The target is a RES domain-containing protein from Bacteroidota, possibly just one domain of it, and the binder is a 124-residue nanobody.

Target sequence: MEVFRLSSSKYANDLSGTGAKIHGGRWNRKGDAVLYTAGTRALALVEVLVHTTNAYLPLNYQLITIYIPDDSILTIPTKSLPEDWNNIEPSESTSKISTAWLNANEYLSLRVPSVVVEGEYNFLINPLHADFSKVKILRMEDFNFDNRLLKH

Starting nanobody: QVQLVESGGGLVQAGGSLRLSCAASERTDYPTSMGWFRQAPGKEREFVAAITWFGDSTDYADSVKGRFTISRDNNKNTISLQMNSLKPEDTAVYYCAAFNSFKPVTRPGPDVHWGQGTQVTVSS

Folding the sequences together gives this model.
Amino acid sequence: MEVFRLSSSKYANDLSGTGAKIHGGRWNRKGDAVLYTAGTRALALVEVLVHTTNAYLPLNYQLITIYIPDDSILTIPTKSLPEDWNNIEPSESTSKISTAWLNANEYLSLRVPSVVVEGEYNFLINPLHADFSKVKILRMEDFNFDNRLLKH
Amino acid sequence: QVQLVESGGGLVQAGGSLRLSCAASERTDYPTSMGWFRQAPGKEREFVAAITWFGDSTDYADSVKGRFTISRDNNKNTISLQMNSLKPEDTAVYYCAAFNSFKPVTRPGPDVHWGQGTQVTVSS
Repeated sequence: MEVFRLSSSKYANDLSGTGAKIHGGRWNRKGDAVLYTAGTRALALVEVLVHTTNAYLPLNYQLITIYIPDDSILTIPTKSLPEDWNNIEPSESTSKISTAWLNANEYLSLRVPSVVVEGEYNFLINPLHADFSKVKILRMEDFNFDNRLLKH
Repeated sequence: QVQLVESGGGLVQAGGSLRLSCAASERTDYPTSMGWFRQAPGKEREFVAAITWFGDSTDYADSVKGRFTISRDNNKNTISLQMNSLKPEDTAVYYCAAFNSFKPVTRPGPDVHWGQGTQVTVSS
């Protein structure tokens, strides 16, 4: 299946999950390498925009289309998530789930609901899983943000 | 860490039913697979039934299929084993187990958490 990542050109070829490892995030603790991808191109865009200031559109971005095997995805039903999973400030509840997924090392990917767009999903990819060698960049396309996104 | 407490064991006549329960003493902060194993005197511990964290997948030993049903509560802290049509061969100590796995586990590794066990005795 295809998943999407919107990234600066400097990091567009980097599938290591090093950025997430350094900074941590909602679904990973600092020290855990995880590659974050979106289920749709539109979701990848929105995930970038919620962290972007309205003063300037990002420049030198690429839309990265990534192939992942679809036979190695752990899916979390929304009803099975901790009650605080979608809090504005992330709690440890979500990162503990992904730590268990990484430690078990049974699935290449973890599908999680988007906090930003209800009904859409992000795909976390374990760079240390044996099947990560099957993960491939299919396309890297120069991406320009539409000027109308800045005004709102 | 996680402590597992079994209940519901006892003496029952052949053809009867029992319901076992296993509760985690503390809420875990991450998903685990859970299951039931049993050990008769002089035999090795054997797999009975397993259920995933989300309750979406179950597995059973061939000897208990159609007679035993594993279930998991909504808060994920308790699993149950409904045992119907009991036979003298089902007589054993039944152990609850928890695994760092998202799949049903039929062969436990060294990282398994075991309960203390509950005795089930089926009289002929």

The site centres on the target's helical stretch from Lys96 to Ala104, flanked by Leu74, Ile76, Ser80, Glu106 and Tyr107. At the start, the binder's Phe102, in CDR3, nestles against target Leu74, Ala100, Trp101 and Ala104, while CDR1 and CDR2 add smaller contacts. Numbering runs sequentially along each chain, without an antibody scheme. Every structure and every change in binding here is a computer prediction, and none is measured.

Q: The binder's Lys103, in CDR3, lies against target Tyr107. Does Lys103 to Tyr weaken predicted binding?

A: No, it strengthens it, and this becomes the running best. The tyrosine hydrogen-bonds to the backbone of target Asn103 and rests on Ala104. The nanobody shifts, bringing its Tyr30 onto target Pro82, Ser93 and Ile97, while its Phe54 leaves Ile76 and Ser80 and its Ser101 loses a hydrogen bond to Glu106. The gain may reflect the new seating as much as the ring itself.

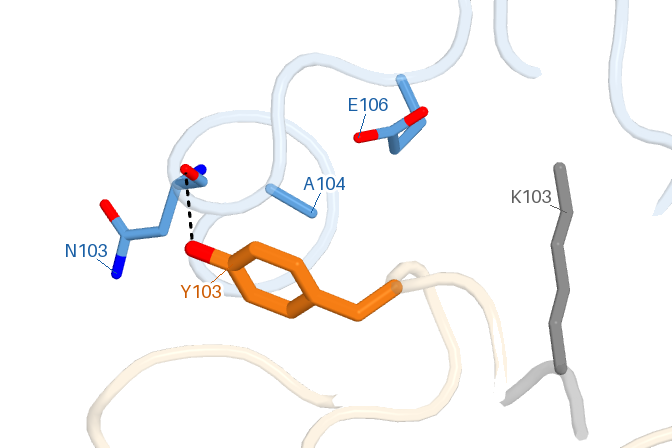
Lys103 to Tyr, with the old binder laid onto the new pose, the old side chain gray, the new one orange, and target Asn103, Ala104 and Glu106 blue. These views use one predicted model apiece and draw its polar contacts as dashes; the text follows the consensus of the predictions, so the two can differ.

Q: The binder's Tyr30 and Pro31, in CDR1, now cover target Pro82, Ser93, Ile97 and Ala100, with a hydrogen bond to Ser93. Its Phe54, in CDR2, touches target Leu74. Would Tyr30 to Leu, Pro31 to Asp and Phe54 to Lys together give a better binder?

A: No, a far worse one is predicted, with no reliable placement on the target. Two new charges facing nonpolar surface could be costly, but the three swaps cannot be separated.

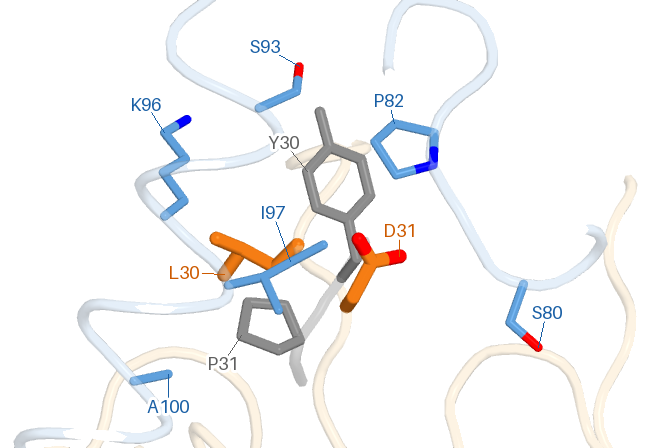
Tyr30 to Leu and Pro31 to Asp, laid onto the earlier pose near target Pro82, Ser93, Ile97 and Ala100.

Q: The binder's Tyr103 bonds to the backbone of target Asn103 and touches Ala104. Is Tyr103 to Leu tolerated without loss of affinity?

A: No, predicted affinity falls steeply, and the docking becomes uncertain. Both lysine and tyrosine have a long reach and a polar tip, so leucine may be too short or too nonpolar here.

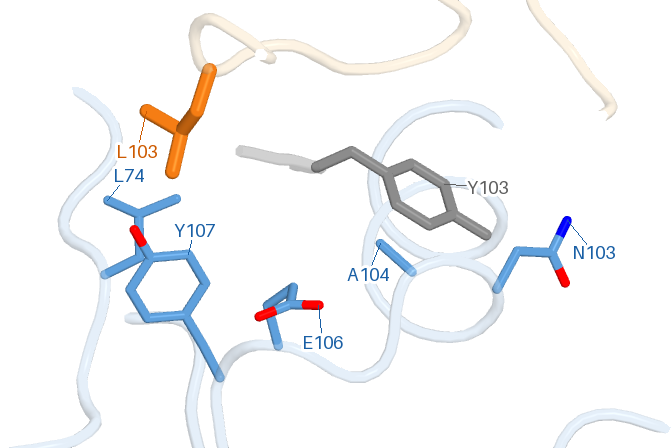
Tyr103 to Leu, laid onto the earlier pose beside target Asn103, Ala104 and Glu106.

Q: In the binder's CDR3, Asn100 hydrogen-bonds to the backbone of target Ala100, Tyr103 to that of Asn103, and Arg107 forms a salt bridge with target Glu106. Do Asn100 to Leu, Tyr103 to Ala and Arg107 to Asp weaken binding?

A: Yes, the predicted loss is large, and no convincing complex emerges. Two hydrogen-bonding side chains disappear and an acid replaces the partner of a glutamate, any of which might contribute.

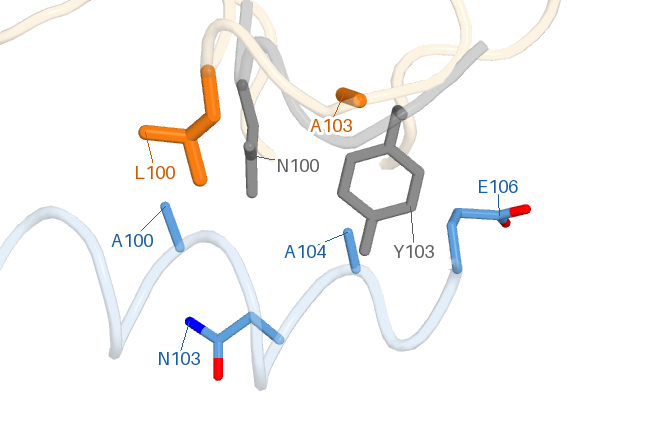
Asn100 to Leu and Tyr103 to Ala, laid onto the earlier pose near target Ala100, Asn103 and Ala104.

Q: The binder's Phe99, in CDR3, makes no lasting contact with the target. Would ordering Phe99 to Arg give us a better binder?

A: Yes, a better one is predicted, and it becomes the running best. The arginine makes no lasting contact either, yet the nanobody moves. Its Asp29 gains a backbone hydrogen bond with target Asn103, Tyr30 leaves target Pro82, Ser93 and Ile97 for Asn103, and Pro31 reaches target Ala104. The effect is presumably indirect, perhaps through the shape of CDR3.

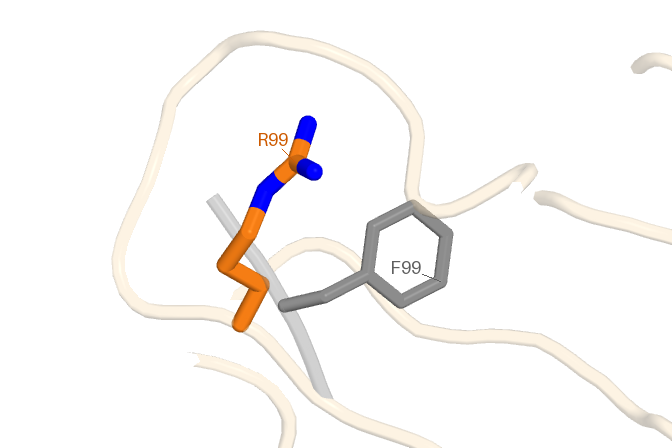
Phe99 to Arg, with the old binder laid onto the new pose and no target residue near enough to draw.

Q: The binder's Phe54 now lies on target Ile76, Pro77 and Ser80, with a backbone hydrogen bond to Ser80. Its Asn100 grazes target Glu106, and its Tyr103 leans on Glu106 and Tyr107. Are Phe54 to Leu, Asn100 to Gln and Tyr103 to Lys tolerated together?

A: Yes, and predicted affinity even improves, so all three enter the running best. Leu54 fits against target Ile76 and Ile97, Gln100 has no persistent partner, and Lys103 is back on target Tyr107, which the binder's Phe102 releases. Leucine seems a natural match for two isoleucines, but no swap can claim the credit alone. Tyrosine at binder position 103 is evidently dispensable in this setting.

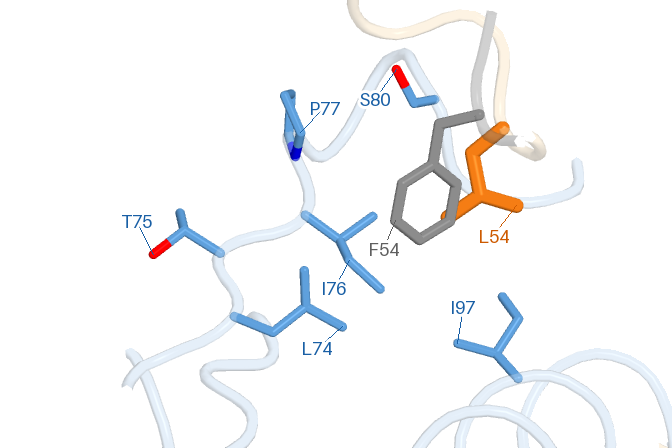
Phe54 to Leu, near target Ile76, Pro77, Ser80 and Ile97.

Q: The binder's Gly109, in CDR3, has no regular contact with the target. Does Gly109 to Thr weaken binding?

A: Yes, the prediction is weaker. Threonine finds no partner either, so contacts do not explain the loss. The loop may need a backbone shape that glycine adopts more easily.

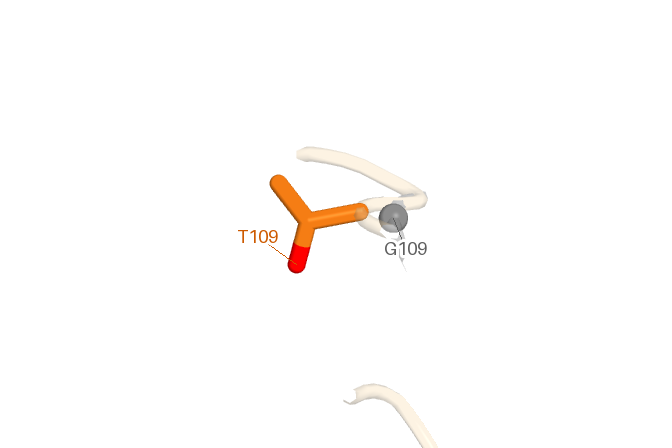
Gly109 to Thr, with no target residue near enough to draw.

Q: The binder's Asp29, in CDR1, now forms a salt bridge with target Arg29, touches Thr99 and makes a backbone hydrogen bond with Asn103. Would Asp29 to Gln give a better binder?

A: No, the expected binder is far worse, and its position on the target is unresolved. Glutamine is both longer and neutral, so either size or charge could be responsible.

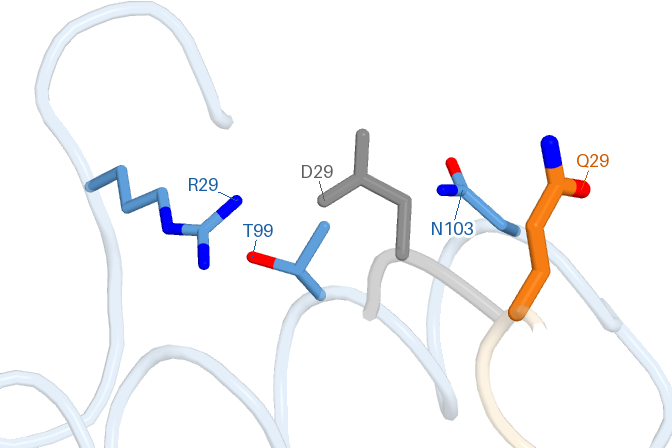
Asp29 to Gln, laid onto the earlier pose beside target Arg29, Thr99 and Asn103.

Q: The binder's Pro31 sits on target Ala100 and Ala104. Is Pro31 to Gly tolerated?

A: No, much of the predicted affinity is lost. Glycine only brushes Ala100 and the nanobody slides, returning its Tyr30 to target Pro82 and Ile97 and breaking all three contacts of its Asp29. Proline probably both covers the alanines and holds CDR1 in shape.

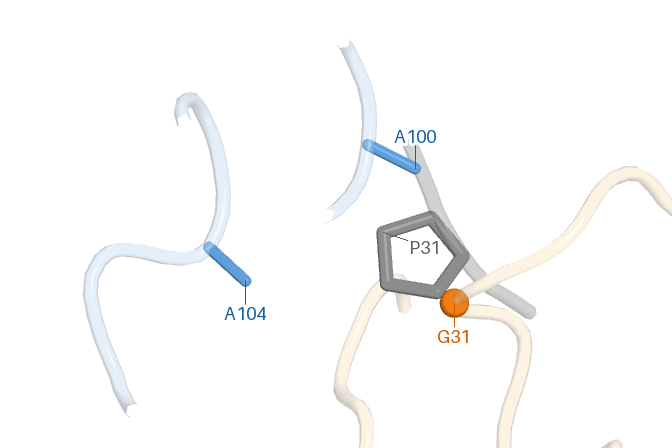
Pro31 to Gly, beside target Ala100 and Ala104.

Q: The binder's Leu54 meets target Ile76 and Ile97, its Arg99 has no steady partner, and its Lys103 rests on target Tyr107. Do Leu54 to Phe, Arg99 to Ala and Lys103 to Arg weaken binding?

A: Yes, sharply, in the prediction. Phe54 spreads over target Leu74, Ile76, Pro77 and Ser80, bonding to Ser80 through the backbone, while Ala99 stays out of contact. Arg103 keeps target Tyr107, now shared with the binder's Phe102, and bonds to the backbone of Glu106. Yet the binder's Asp29 loses its hold. The added contacts apparently cannot compensate, though the responsible swap is unknown.

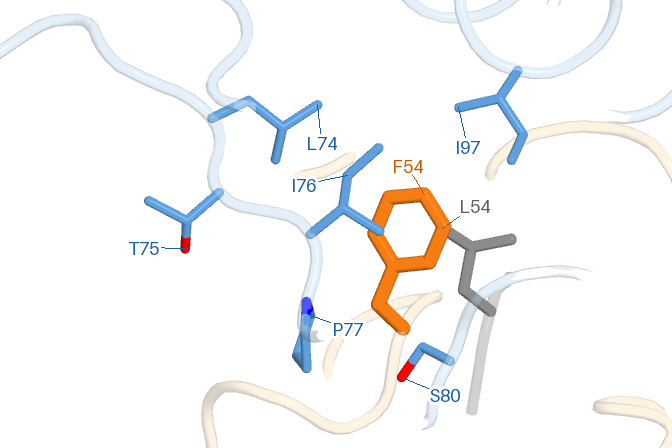
Leu54 to Phe, near target Leu74, Ile76, Pro77, Ser80 and Ile97.

Q: With the binder's Leu54 against target Ile76 and Ile97, would ordering Leu54 to Ile give a better binder?

A: No, a far worse one is computed. Isoleucine touches the same two residues, but the nanobody shifts, its Lys103 picks up target Glu106, and its Asp29 comes away. Branching closer to the backbone may be enough to alter how the binder sits.

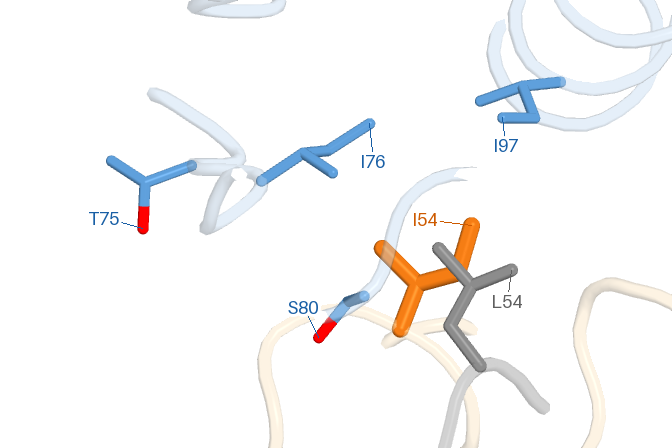
Leu54 to Ile, near target Ile76, Ser80 and Ile97.

Q: The binder's Asp29 engages target Arg29, Thr99 and Asn103. Is Asp29 to Glu tolerated?

A: Yes, predicted affinity is about unchanged, and the running best keeps aspartate. Glutamate retains the Thr99 contact and the backbone bond with Asn103, but not the salt bridge. Since the similarly sized glutamine fares so poorly, negative charge seems to matter more than length or that particular ion pair.

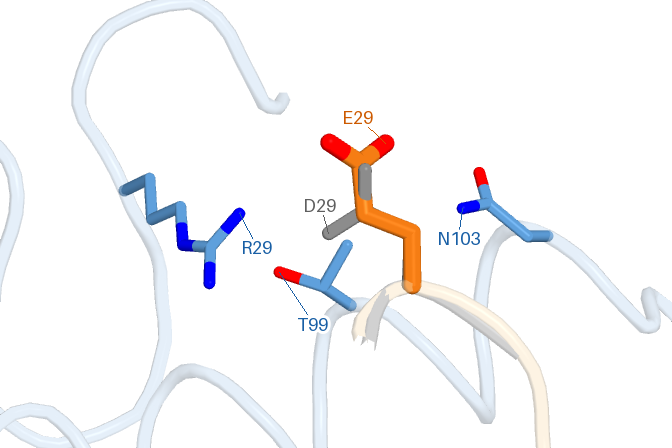
Asp29 to Glu, beside target Arg29, Thr99 and Asn103.

Q: The binder's Pro31 covers target Ala100 and Ala104. Does Pro31 to Val weaken binding?

A: Yes, the modelled loss is large. Valine scarcely reaches Ala100, the pose moves and the binder's Asp29 disengages. Similar size and nonpolar character are apparently no substitute for the proline ring.

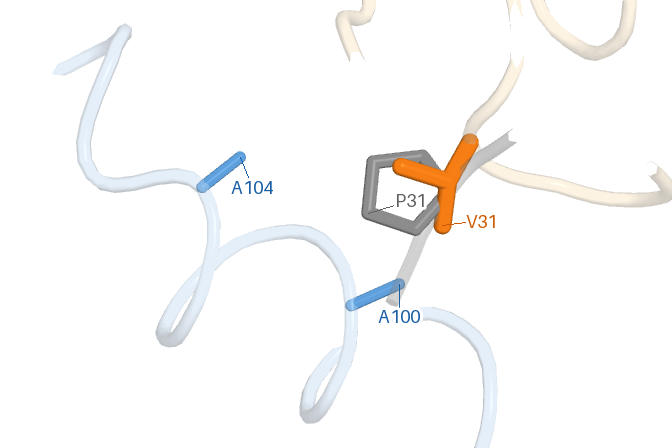
Pro31 to Val, beside target Ala100 and Ala104.

Q: The binder's Asp29 pairs with target Arg29, its Leu54 lies on target Ile76 and Ile97, and its Ser101 hydrogen-bonds to target Glu106. Would Asp29 to Phe, Leu54 to Lys and Ser101 to Val give a better binder?

A: No, the prediction is far worse, with no trustworthy pose. The swaps remove an acid, put charge beside isoleucines and delete a hydroxyl. Each is a plausible cause, and none is isolated.

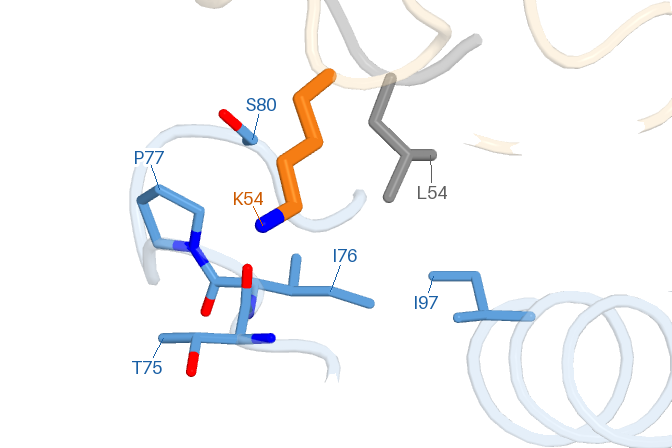
Leu54 to Lys, laid onto the earlier pose near target Ile76, Ser80 and Ile97.

Q: The binder's Tyr30, in CDR1, lies against target Asn103. Is Tyr30 to Val tolerated?

A: No, predicted affinity drops. Valine makes only glancing contact with target Ala100 and Asn103, probably because it lacks the ring's reach and broad face.

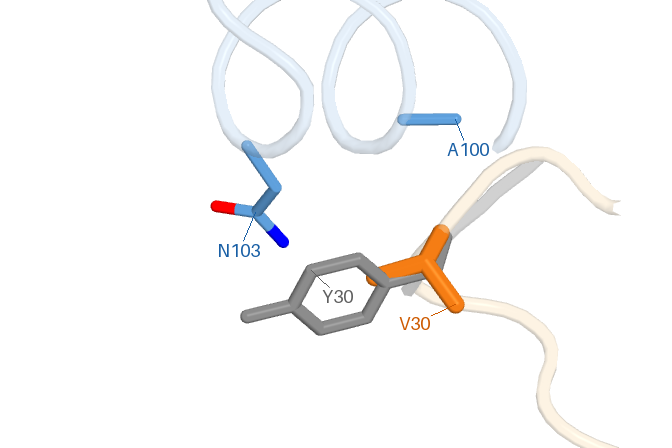
Tyr30 to Val, near target Ala100 and Asn103.

Q: Starting again from the binder's Tyr30 on target Asn103, does Tyr30 to Asp weaken binding?

A: Yes, and the predicted loss is large. Aspartate makes no sustained contact and the nanobody shifts. Its Leu54 gains target Leu74 and a backbone bond with Ser80, and its Phe102 gains target Tyr107, but its Asp29 lets go. A short, charged side chain seems an even poorer replacement for the ring than valine.

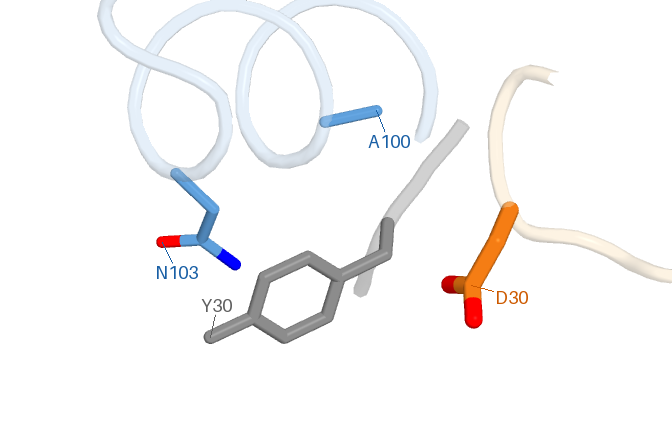
Tyr30 to Asp, near target Ala100 and Asn103.

Q: The binder's Pro31 rests on target Ala100 and Ala104. Would ordering Pro31 to Leu give a better binder?

A: No, a far worse one is expected. Leucine keeps Ala100 but misses Ala104, and in the altered pose the binder's Lys103 meets target Glu106 while its Asp29 detaches. Together with glycine and valine, this suggests that proline's shape and rigidity position CDR1.

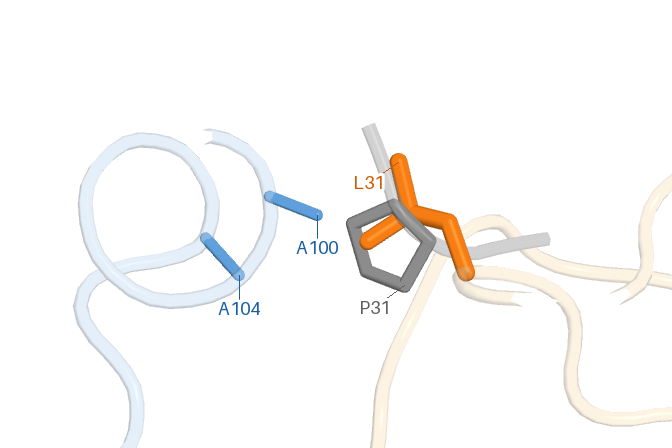
Pro31 to Leu, beside target Ala100 and Ala104.

The best design overall comes from round six and differs from the start by Phe54 to Leu, Phe99 to Arg and Asn100 to Gln. It is predicted to bind far better than the starting nanobody, with moderate confidence in the modelled interface.

Final nanobody: QVQLVESGGGLVQAGGSLRLSCAASERTDYPTSMGWFRQAPGKEREFVAAITWLGDSTDYADSVKGRFTISRDNNKNTISLQMNSLKPEDTAVYYCAARQSFKPVTRPGPDVHWGQGTQVTVSS

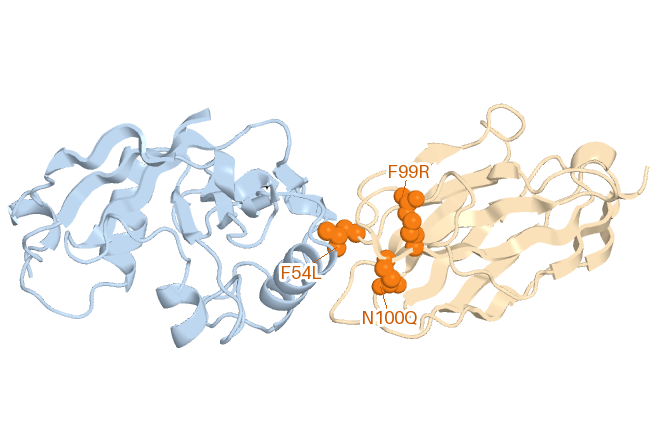
The whole final complex, with the target pale blue, the binder pale orange and side chains that differ from the start as orange spheres.

So what does this target want? In CDR1, the predictions favor an acid at binder position 29 near target Arg29, tyrosine at 30 against Asn103, and proline at 31 over Ala100 and Ala104. In CDR2, they favor leucine at 54 against target Ile76 and Ile97, with the binder's Trp53 on Ala100 and its Asp56 on Pro77, both untested.

In CDR3, the binder's Phe102, never varied, occupies the patch formed by target Leu74, Ala100, Trp101 and Ala104. Its Ser101 bonds to target Glu106, and position 103 appears to suit a long, polar-tipped side chain, here lysine on target Tyr107. Arginine at binder position 99 and glycine at 109 are favored despite making no steady contact.

The predictions argue against neutralizing binder position 29, shrinking Tyr30, replacing Pro31, or putting isoleucine at 54 or leucine at 103. They also disfavor poses that pull the binder's Asp29 off the target, even when contacts are gained elsewhere.